User: My target is a TfoX N-terminal domain-containing protein from Micrococcales. How does my starting nanobody sit on it?

Target: MKLAPEDPRADLVGVLHDLARGVGSEGDVEVGTMFRSPGLRVGGTILAFLGFDGELIVKLPHARGQELIAAGEAAPVTMGTRTMKEWFELPSGDTPDQAYQAWLPLVREALAFVRGS

Starting nanobody: EVQLVESGGGVVQPGRSLRLSCAASGFILSSYYMSWVRQAPGKGLEWIGDINPGGTTKYNPSLKSLVTISRDDSTNTLYLQMNSLRAEDTAIYYCAKGNGEDPDPFELWGKGTLVTVSS

The two are predicted to dock like this:
Amino acid sequence: MKLAPEDPRADLVGVLHDLARGVGSEGDVEVGTMFRSPGLRVGGTILAFLGFDGELIVKLPHARGQELIAAGEAAPVTMGTRTMKEWFELPSGDTPDQAYQAWLPLVREALAFVRGS
Amino acid sequence: EVQLVESGGGVVQPGRSLRLSCAASGFILSSYYMSWVRQAPGKGLEWIGDINPGGTTKYNPSLKSLVTISRDDSTNTLYLQMNSLRAEDTAIYYCAKGNGEDPDPFELWGKGTLVTVSS
Repeated sequence: MKLAPEDPRADLVGVLHDLARGVGSEGDVEVGTMFRSPGLRVGGTILAFLGFDGELIVKLPHARGQELIAAGEAAPVTMGTRTMKEWFELPSGDTPDQAYQAWLPLVREALAFVRGS
Repeated sequence: EVQLVESGGGVVQPGRSLRLSCAASGFILSSYYMSWVRQAPGKGLEWIGDINPGGTTKYNPSLKSLVTISRDDSTNTLYLQMNSLRAEDTAIYYCAKGNGEDPDPFELWGKGTLVTVSS
């Protein structure tokens, strides 16, 4: 997946590739496109994708996402008046390495949620 | 093979109406929550509304008087009727499929159709 050169999210595509490798699945998690944005998929199911401002929008159980919001580690995803039940925004921090370290454990949770939960 | 294809976009004058179509293939449209979502240039995603399997619609309150969602089960097609279009309605319009009874519209999206409202 390649973004336009001027896209402010261009550096984060590398982080998605690192996340796909880092979750330890036997080649099952792939970087792909969802809604014209780079994201992570397993078996055609979307786990996560980059939001417009570079946040990672990740699929998690509702109760887990609410814990992260209460801890100040995530924000709800809204589309106008609609708040998503199982999708949550994770900030990228200031560097790609900070994004990787913050996102990796939650991408692992998303993978577990999508596969078996 | 499973896909959604939006059509009907184009350039339209302010005050006019436009109907967008979303053809579904590979699944039965009426078995799922189906949504319309749009993204204006430089803006985030905006939910327009959805229709559930039973045919009940819900709309973004700020758009409710201007839009109507319908579907034709015999052609497996979802529609968005938009009236009294304004420059701020310029956006890429997407149809989207939920999963089961979950209305969150992130399972499958079309490629979108561009609507430009310009004089």

Reply: It uses its CDR3 loop and one framework face. With each chain numbered sequentially, rather than by an antibody scheme, CDR3 residues P103 to F106 lie against a target patch including M79, R82 and M84 to W87. Framework residues V37, L45 and W47 gather around target M79, while Y94 and W109 meet target R36 and F35, respectively. D50 in CDR2 forms a salt bridge with target R82.

All structures and binding effects here are computed, so experiments could show something different.

User: Binder F106 rests against target F49, M79, M84 and W87. Is F106->R worth synthesizing if I want tighter binding?

Reply: No, it is predicted to bind worse, and no reliable pose emerges. Arginine probably suits this greasy patch poorly because burying a charge is costly.

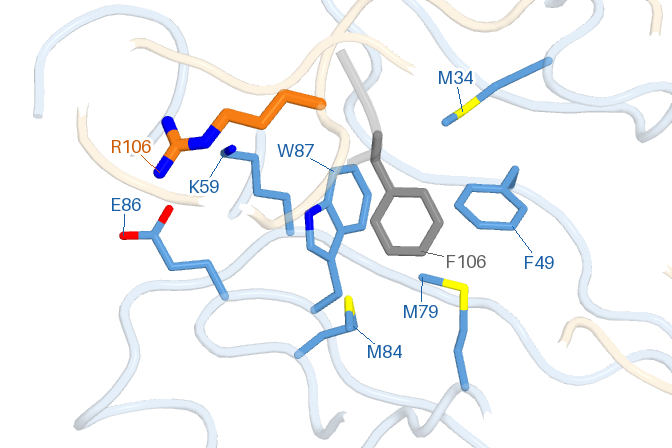
F106->R laid onto the earlier pose, with the old side chain gray, the new one orange and target residues, including F49, M79, M84 and W87, blue. These views use one predicted model apiece and draw its polar contacts as dashes; some don't hold up in repeat predictions, and the text doesn't count them.

User: Binder D104 salt-bridges target R82, touches M84 and K85, and hydrogen-bonds to the backbone of K85 and E86. Does D104->N make the binder less sticky?

Reply: Yes, it is expected to be less sticky. Its placement is uncertain, but asparagine keeps aspartate's size without its charge, suggesting that the charge contributes.

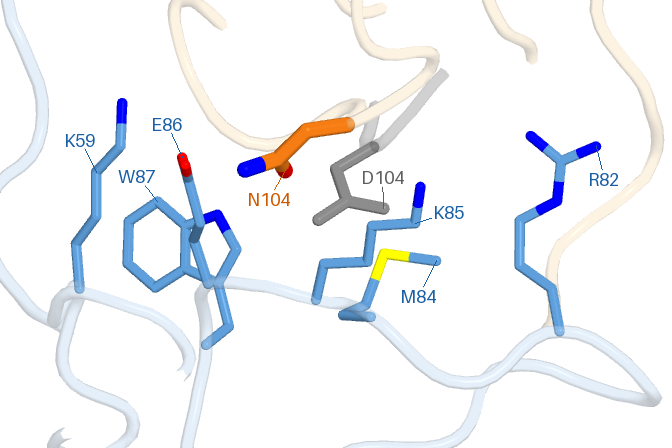
D104->N beside target R82, M84, K85 and E86.

User: G98 in CDR3 has no lasting target contact. How does G98->L compare with the current lead?

Reply: It is modelled to bind worse, with no dependable pose. Contacts don't explain this, though the loop may need glycine's small size or backbone freedom.

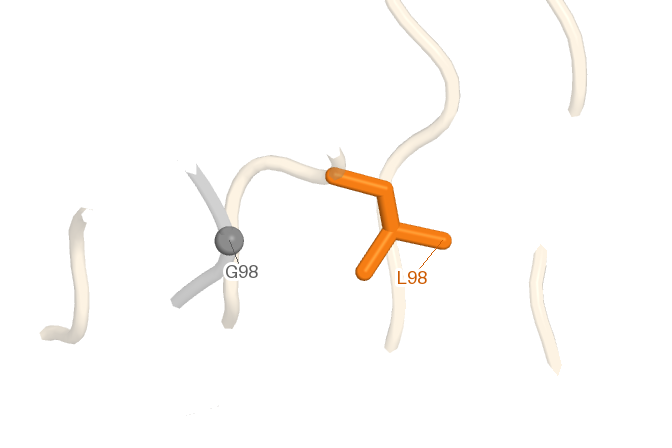
G98->L, with no target residue close enough to draw.

User: Should D104->Y, replacing the aspartate that pairs with target R82, go into the affinity-maturation round?

Reply: No, the prediction is that it undermines binding. The new contacts are unresolved, but a bulky, neutral ring is unlikely to reproduce aspartate's salt bridge and short-range hydrogen bonds.

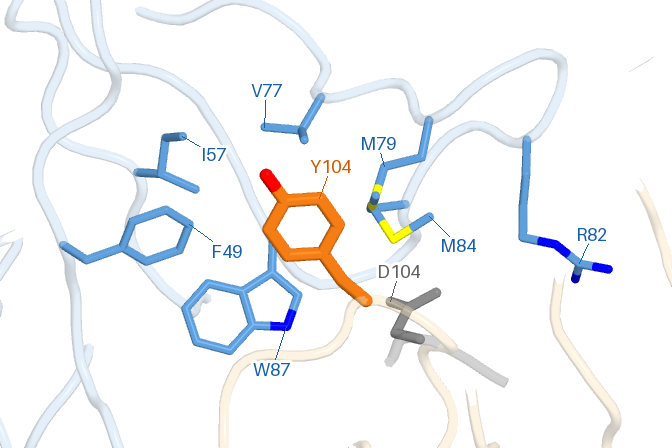
D104->Y with target F49, M79, R82, M84 and W87.

User: Is binding preserved, improved or reduced by F106->I, at the ring that meets target M79 and M84?

Reply: Predicted binding is reduced, and the design cannot be placed reliably. Isoleucine is also hydrophobic, so greasiness alone seems insufficient without phenylalanine's broad, flat shape.

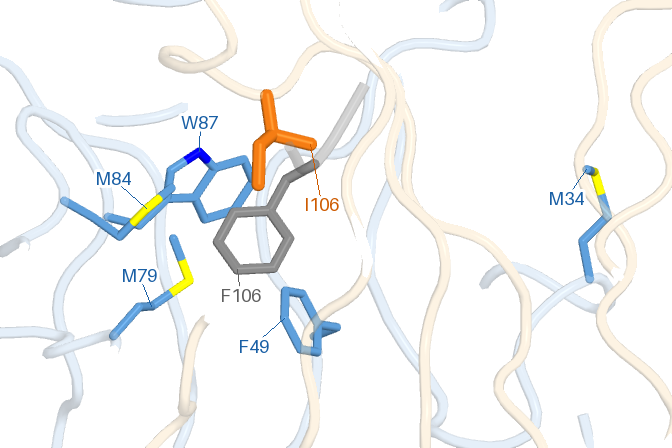
F106->I among target M34, F49, M79, M84 and W87.

User: Is F106->T, facing that same hydrophobic target patch, worth making for tighter binding?

Reply: No, it is expected to bind worse. No clear pose emerges; threonine is small and polar, and probably leaves much of the patch uncovered.

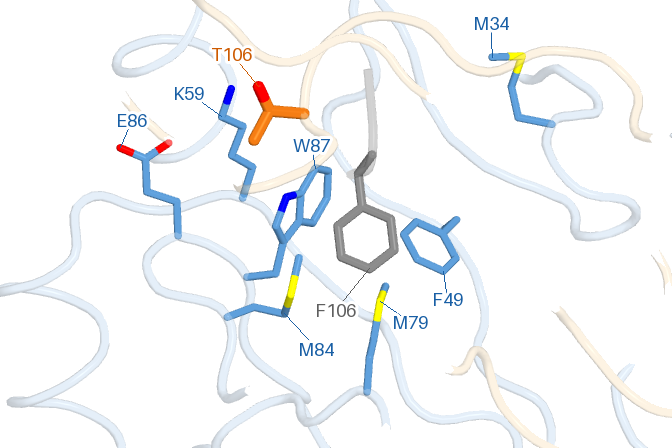
F106->T near target F49, M79, M84 and W87.

User: Binder D104 holds both target R82 and the nearby backbone. Is the binder less sticky with D104->S?

Reply: Yes, less sticky in the prediction, with its position left uncertain. Serine can hydrogen-bond, but one short, neutral hydroxyl probably cannot do the work of two carboxylate oxygens.

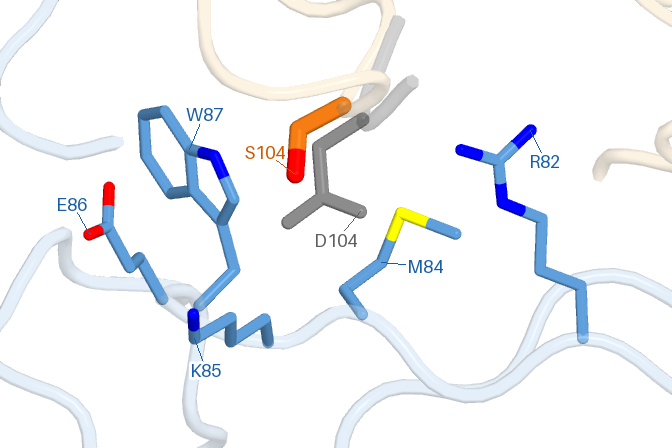
D104->S beside target R82, M84, K85 and E86.

User: Binder P103 leans on target R82 and hydrogen-bonds to it through its own backbone. How does P103->G compare with the current lead?

Reply: Its computed binding is worse, and its contacts cannot be assigned. Glycine removes the ring and frees the backbone, which may loosen a turn that presents binder D104.

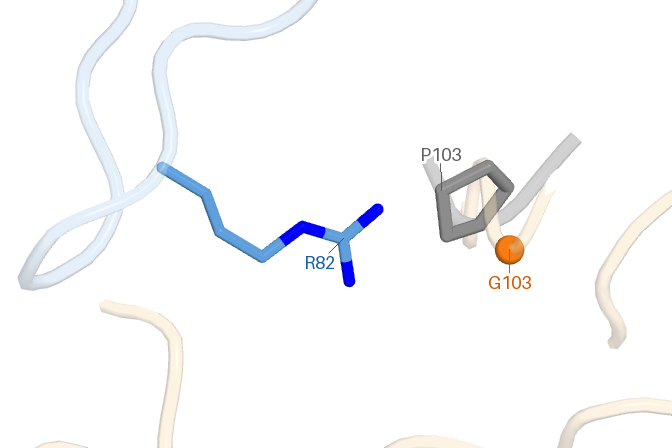
P103->G next to target R82.

User: Should D104->V go into affinity maturation, in place of the acid facing target R82?

Reply: No, it is predicted to weaken binding. There is no trustworthy pose, but valine's side chain can form neither salt bridges nor hydrogen bonds, a likely handicap here.

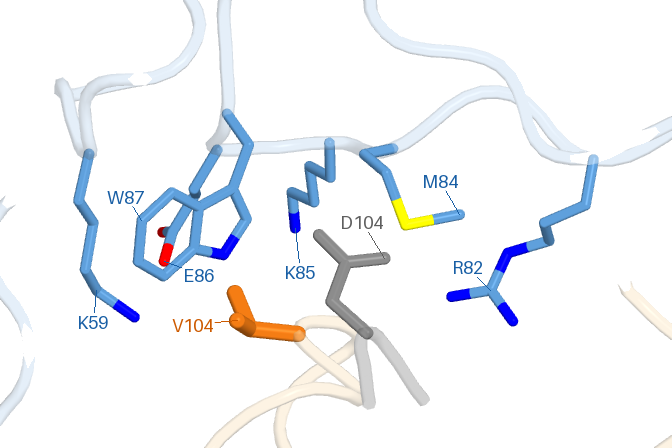
D104->V laid onto the earlier pose, near target R82, M84, K85 and E86.

User: Does D104->H, at the same partner of target R82, preserve, improve or reduce binding?

Reply: It reduces modelled binding and leaves the arrangement unclear. Histidine is polar but larger and usually neutral, so it probably complements arginine less well.

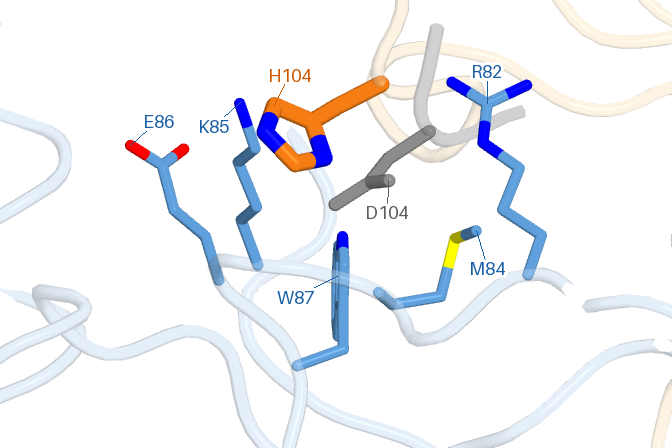
D104->H with target R82, M84, K85 and E86.

User: Binder D102 sits near target E86, another negative charge. Is D102->P worth synthesizing for tighter binding?

Reply: Probably not; predicted binding is about unchanged, so the starting design remains the current lead. P102 rests on target K85. Binder D104 trades its salt bridge with target R82 for one with K59 and hydrogen-bonds to W87, but now lies near E86 itself. Binder W47 loses its backbone bond to target M79, and P103 its packing against target R82. The gains and losses plausibly cancel.

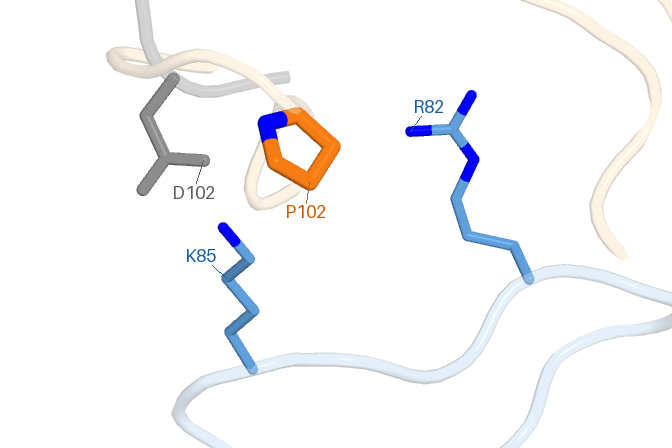
D102->P near target R82 and K85, with the old binder laid onto the new pose.

User: D104->E lengthens the acid that pairs with target R82. Does the binder become less sticky?

Reply: Yes, it is computed to be less sticky, with no settled pose. Charge alone seems insufficient: taken together, the swaps here suggest that the site needs aspartate's short reach as well.

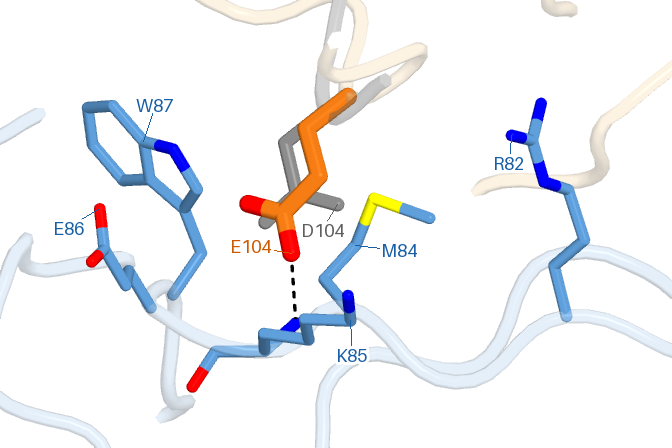
D104->E beside target R82, M84, K85 and E86.

User: K58 in CDR2 makes no consistent target contact. How does K58->N compare with the current lead?

Reply: It is predicted to bind worse and cannot be positioned with confidence. The contacts offer no explanation.

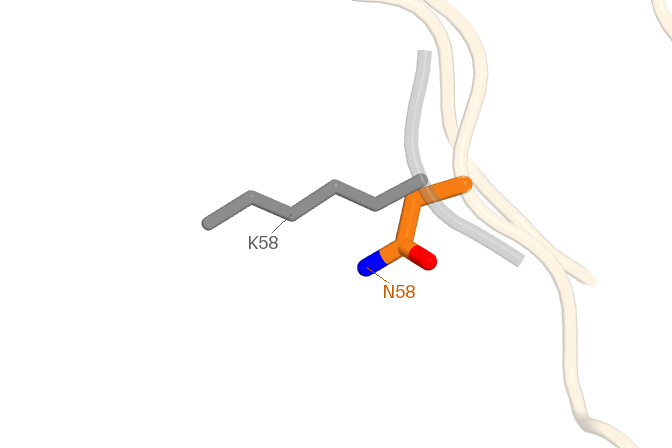
K58->N, with no target residue near enough to show.

User: Binder P105 lies against target M79 and M84. Should P105->Y go into affinity maturation?

Reply: Yes, it gives a large predicted boost, and this design becomes the current lead. The pose shifts, and Y105 lies against target K85 and E86. Binder Q39 and Y94 gain hydrogen bonds to the backbone of target F35, and Y94 also meets target M34.

Binder D102 no longer sits close to the like charge of target E86, although the backbone bonds from binder W47 to target M79 and binder P103 to target R82 are lost. The benefit may come from reseating the whole interface as well as from tyrosine's own contacts.

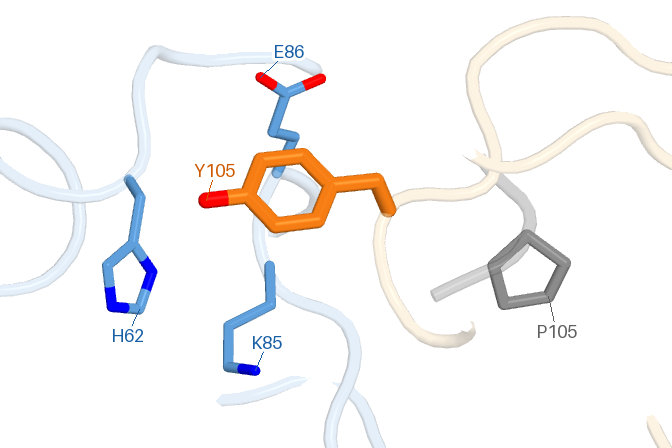
P105->Y near target H62, K85 and E86, with the old binder laid onto the new pose.

User: With binder Y105 against target K85 and E86, is binding preserved, improved or reduced by Y105->F?

Reply: Reduced, according to the prediction, so tyrosine stays. Phenylalanine touches the same two residues, leaving the loss unexplained by contacts. Tyrosine's hydroxyl may simply suit these charged surroundings better.

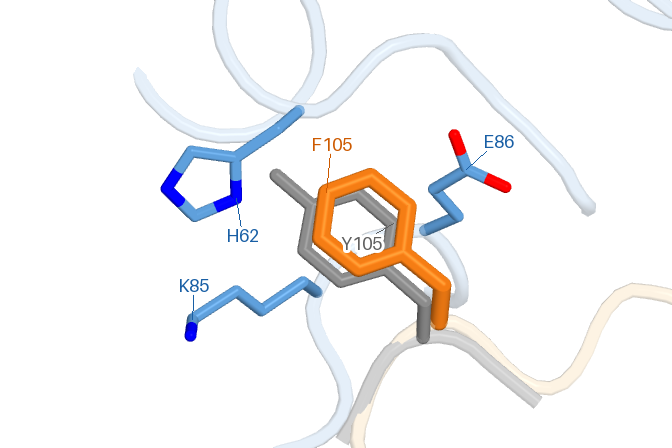
Y105->F beside target H62, K85 and E86.

User: N99 in CDR3 has no steady contact with the target. Is N99->S worth synthesizing for tighter binding?

Reply: Yes, likely so: it is predicted to bind better, and it joins Y105 in the current lead. S99 makes no steady contact either, but binder D104 gains packing against target R82. The smaller side chain may help indirectly by letting the loop settle.

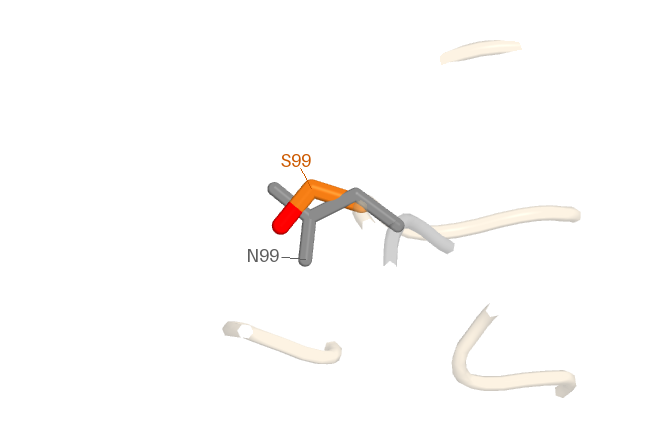
N99->S, with no target residue within drawing range.

User: Binder D102 now forms a salt bridge with target K85. Does D102->N make the binder less sticky?

Reply: Yes, far less sticky in the prediction, with no reliable pose. Losing the charge pair is a plausible cause. Proline is tolerated here in the starting design, but there D102 has no such bridge to lose.

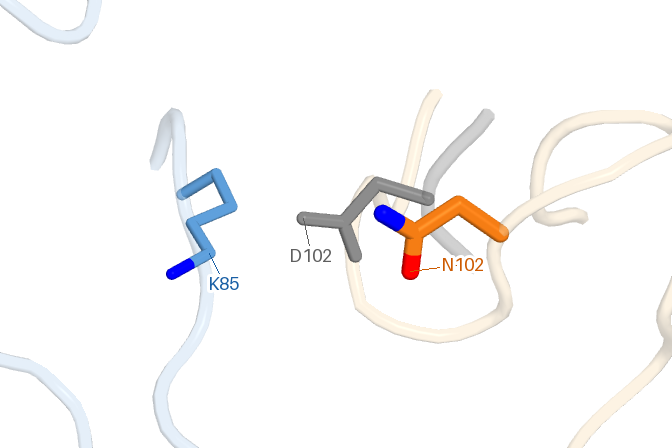
D102->N next to target K85.

User: Binder E107 hydrogen-bonds through its backbone to target K59 and sits near the like-charged target E86. How does E107->V compare with the current lead?

Reply: It is modelled to bind far worse. V107 only grazes target K59. Binder Q39 loses its hydrogen bond to target F35 and its contact with R36, and binder Y94 leaves target M34. Branched valine may disturb the loop and the framework's seating, outweighing any relief from repulsion.

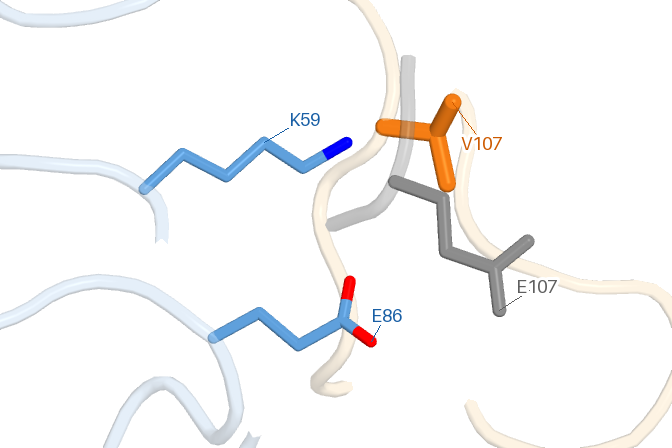
E107->V with target K59 and E86.

User: Binder F106 now touches target M79 and M84, and its backbone hydrogen-bonds to target W87. Should F106->Y go into affinity maturation?

Reply: No, it is expected to undermine binding severely. The pose is unresolved, but the hydrophobic patch may offer neither room nor a partner for the added hydroxyl.

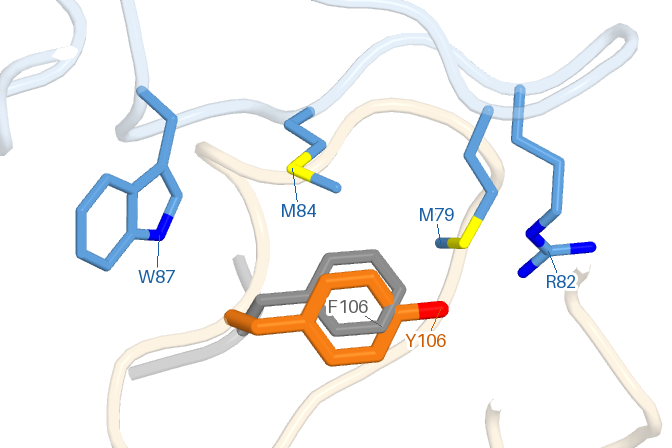
F106->Y laid onto the earlier pose, near target M79, R82, M84 and W87.

User: Which design is best overall?

Reply: The one carrying P105->Y and N99->S. It is predicted to bind far better than the start, with moderate confidence in its modelled interface.

Final nanobody: EVQLVESGGGVVQPGRSLRLSCAASGFILSSYYMSWVRQAPGKGLEWIGDINPGGTTKYNPSLKSLVTISRDDSTNTLYLQMNSLRAEDTAIYYCAKGSGEDPDYFELWGKGTLVTVSS

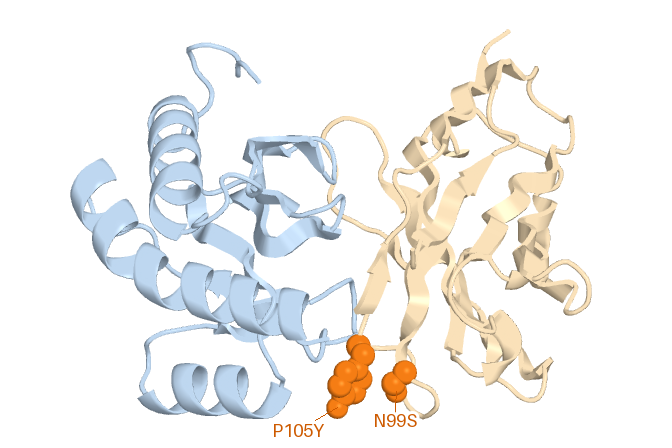
The whole final complex, with the target pale blue, the binder pale orange and the changed side chains, S99 and Y105, as orange spheres.

User: What does this target want from a binder?

Reply: The predictions favor hydrophobic packing bordered by well-placed acids. Binder F106 covers target M79 and M84, with binder V37, L45 and W47 also surrounding M79. Binder D50 and D104 pair with target R82, and binder D102 with target K85. The backbones of binder D104, F106 and E107 bond to target K85, W87 and K59, respectively, while framework residues including Q39, Y94 and W109 hold the target's M34 to R36 stretch.

On the binder, they favor tyrosine at 105 beside the charged target residues, phenylalanine at 106 against the methionines, aspartate at 104 and serine at 99. They argue against neutralizing or lengthening D104, shrinking F106 or making it polar, removing D102's charge once it is paired, and placing glycine at 103 or valine at 107. Even positions without steady contacts call for care, since G98->L and K58->N both lower predicted binding.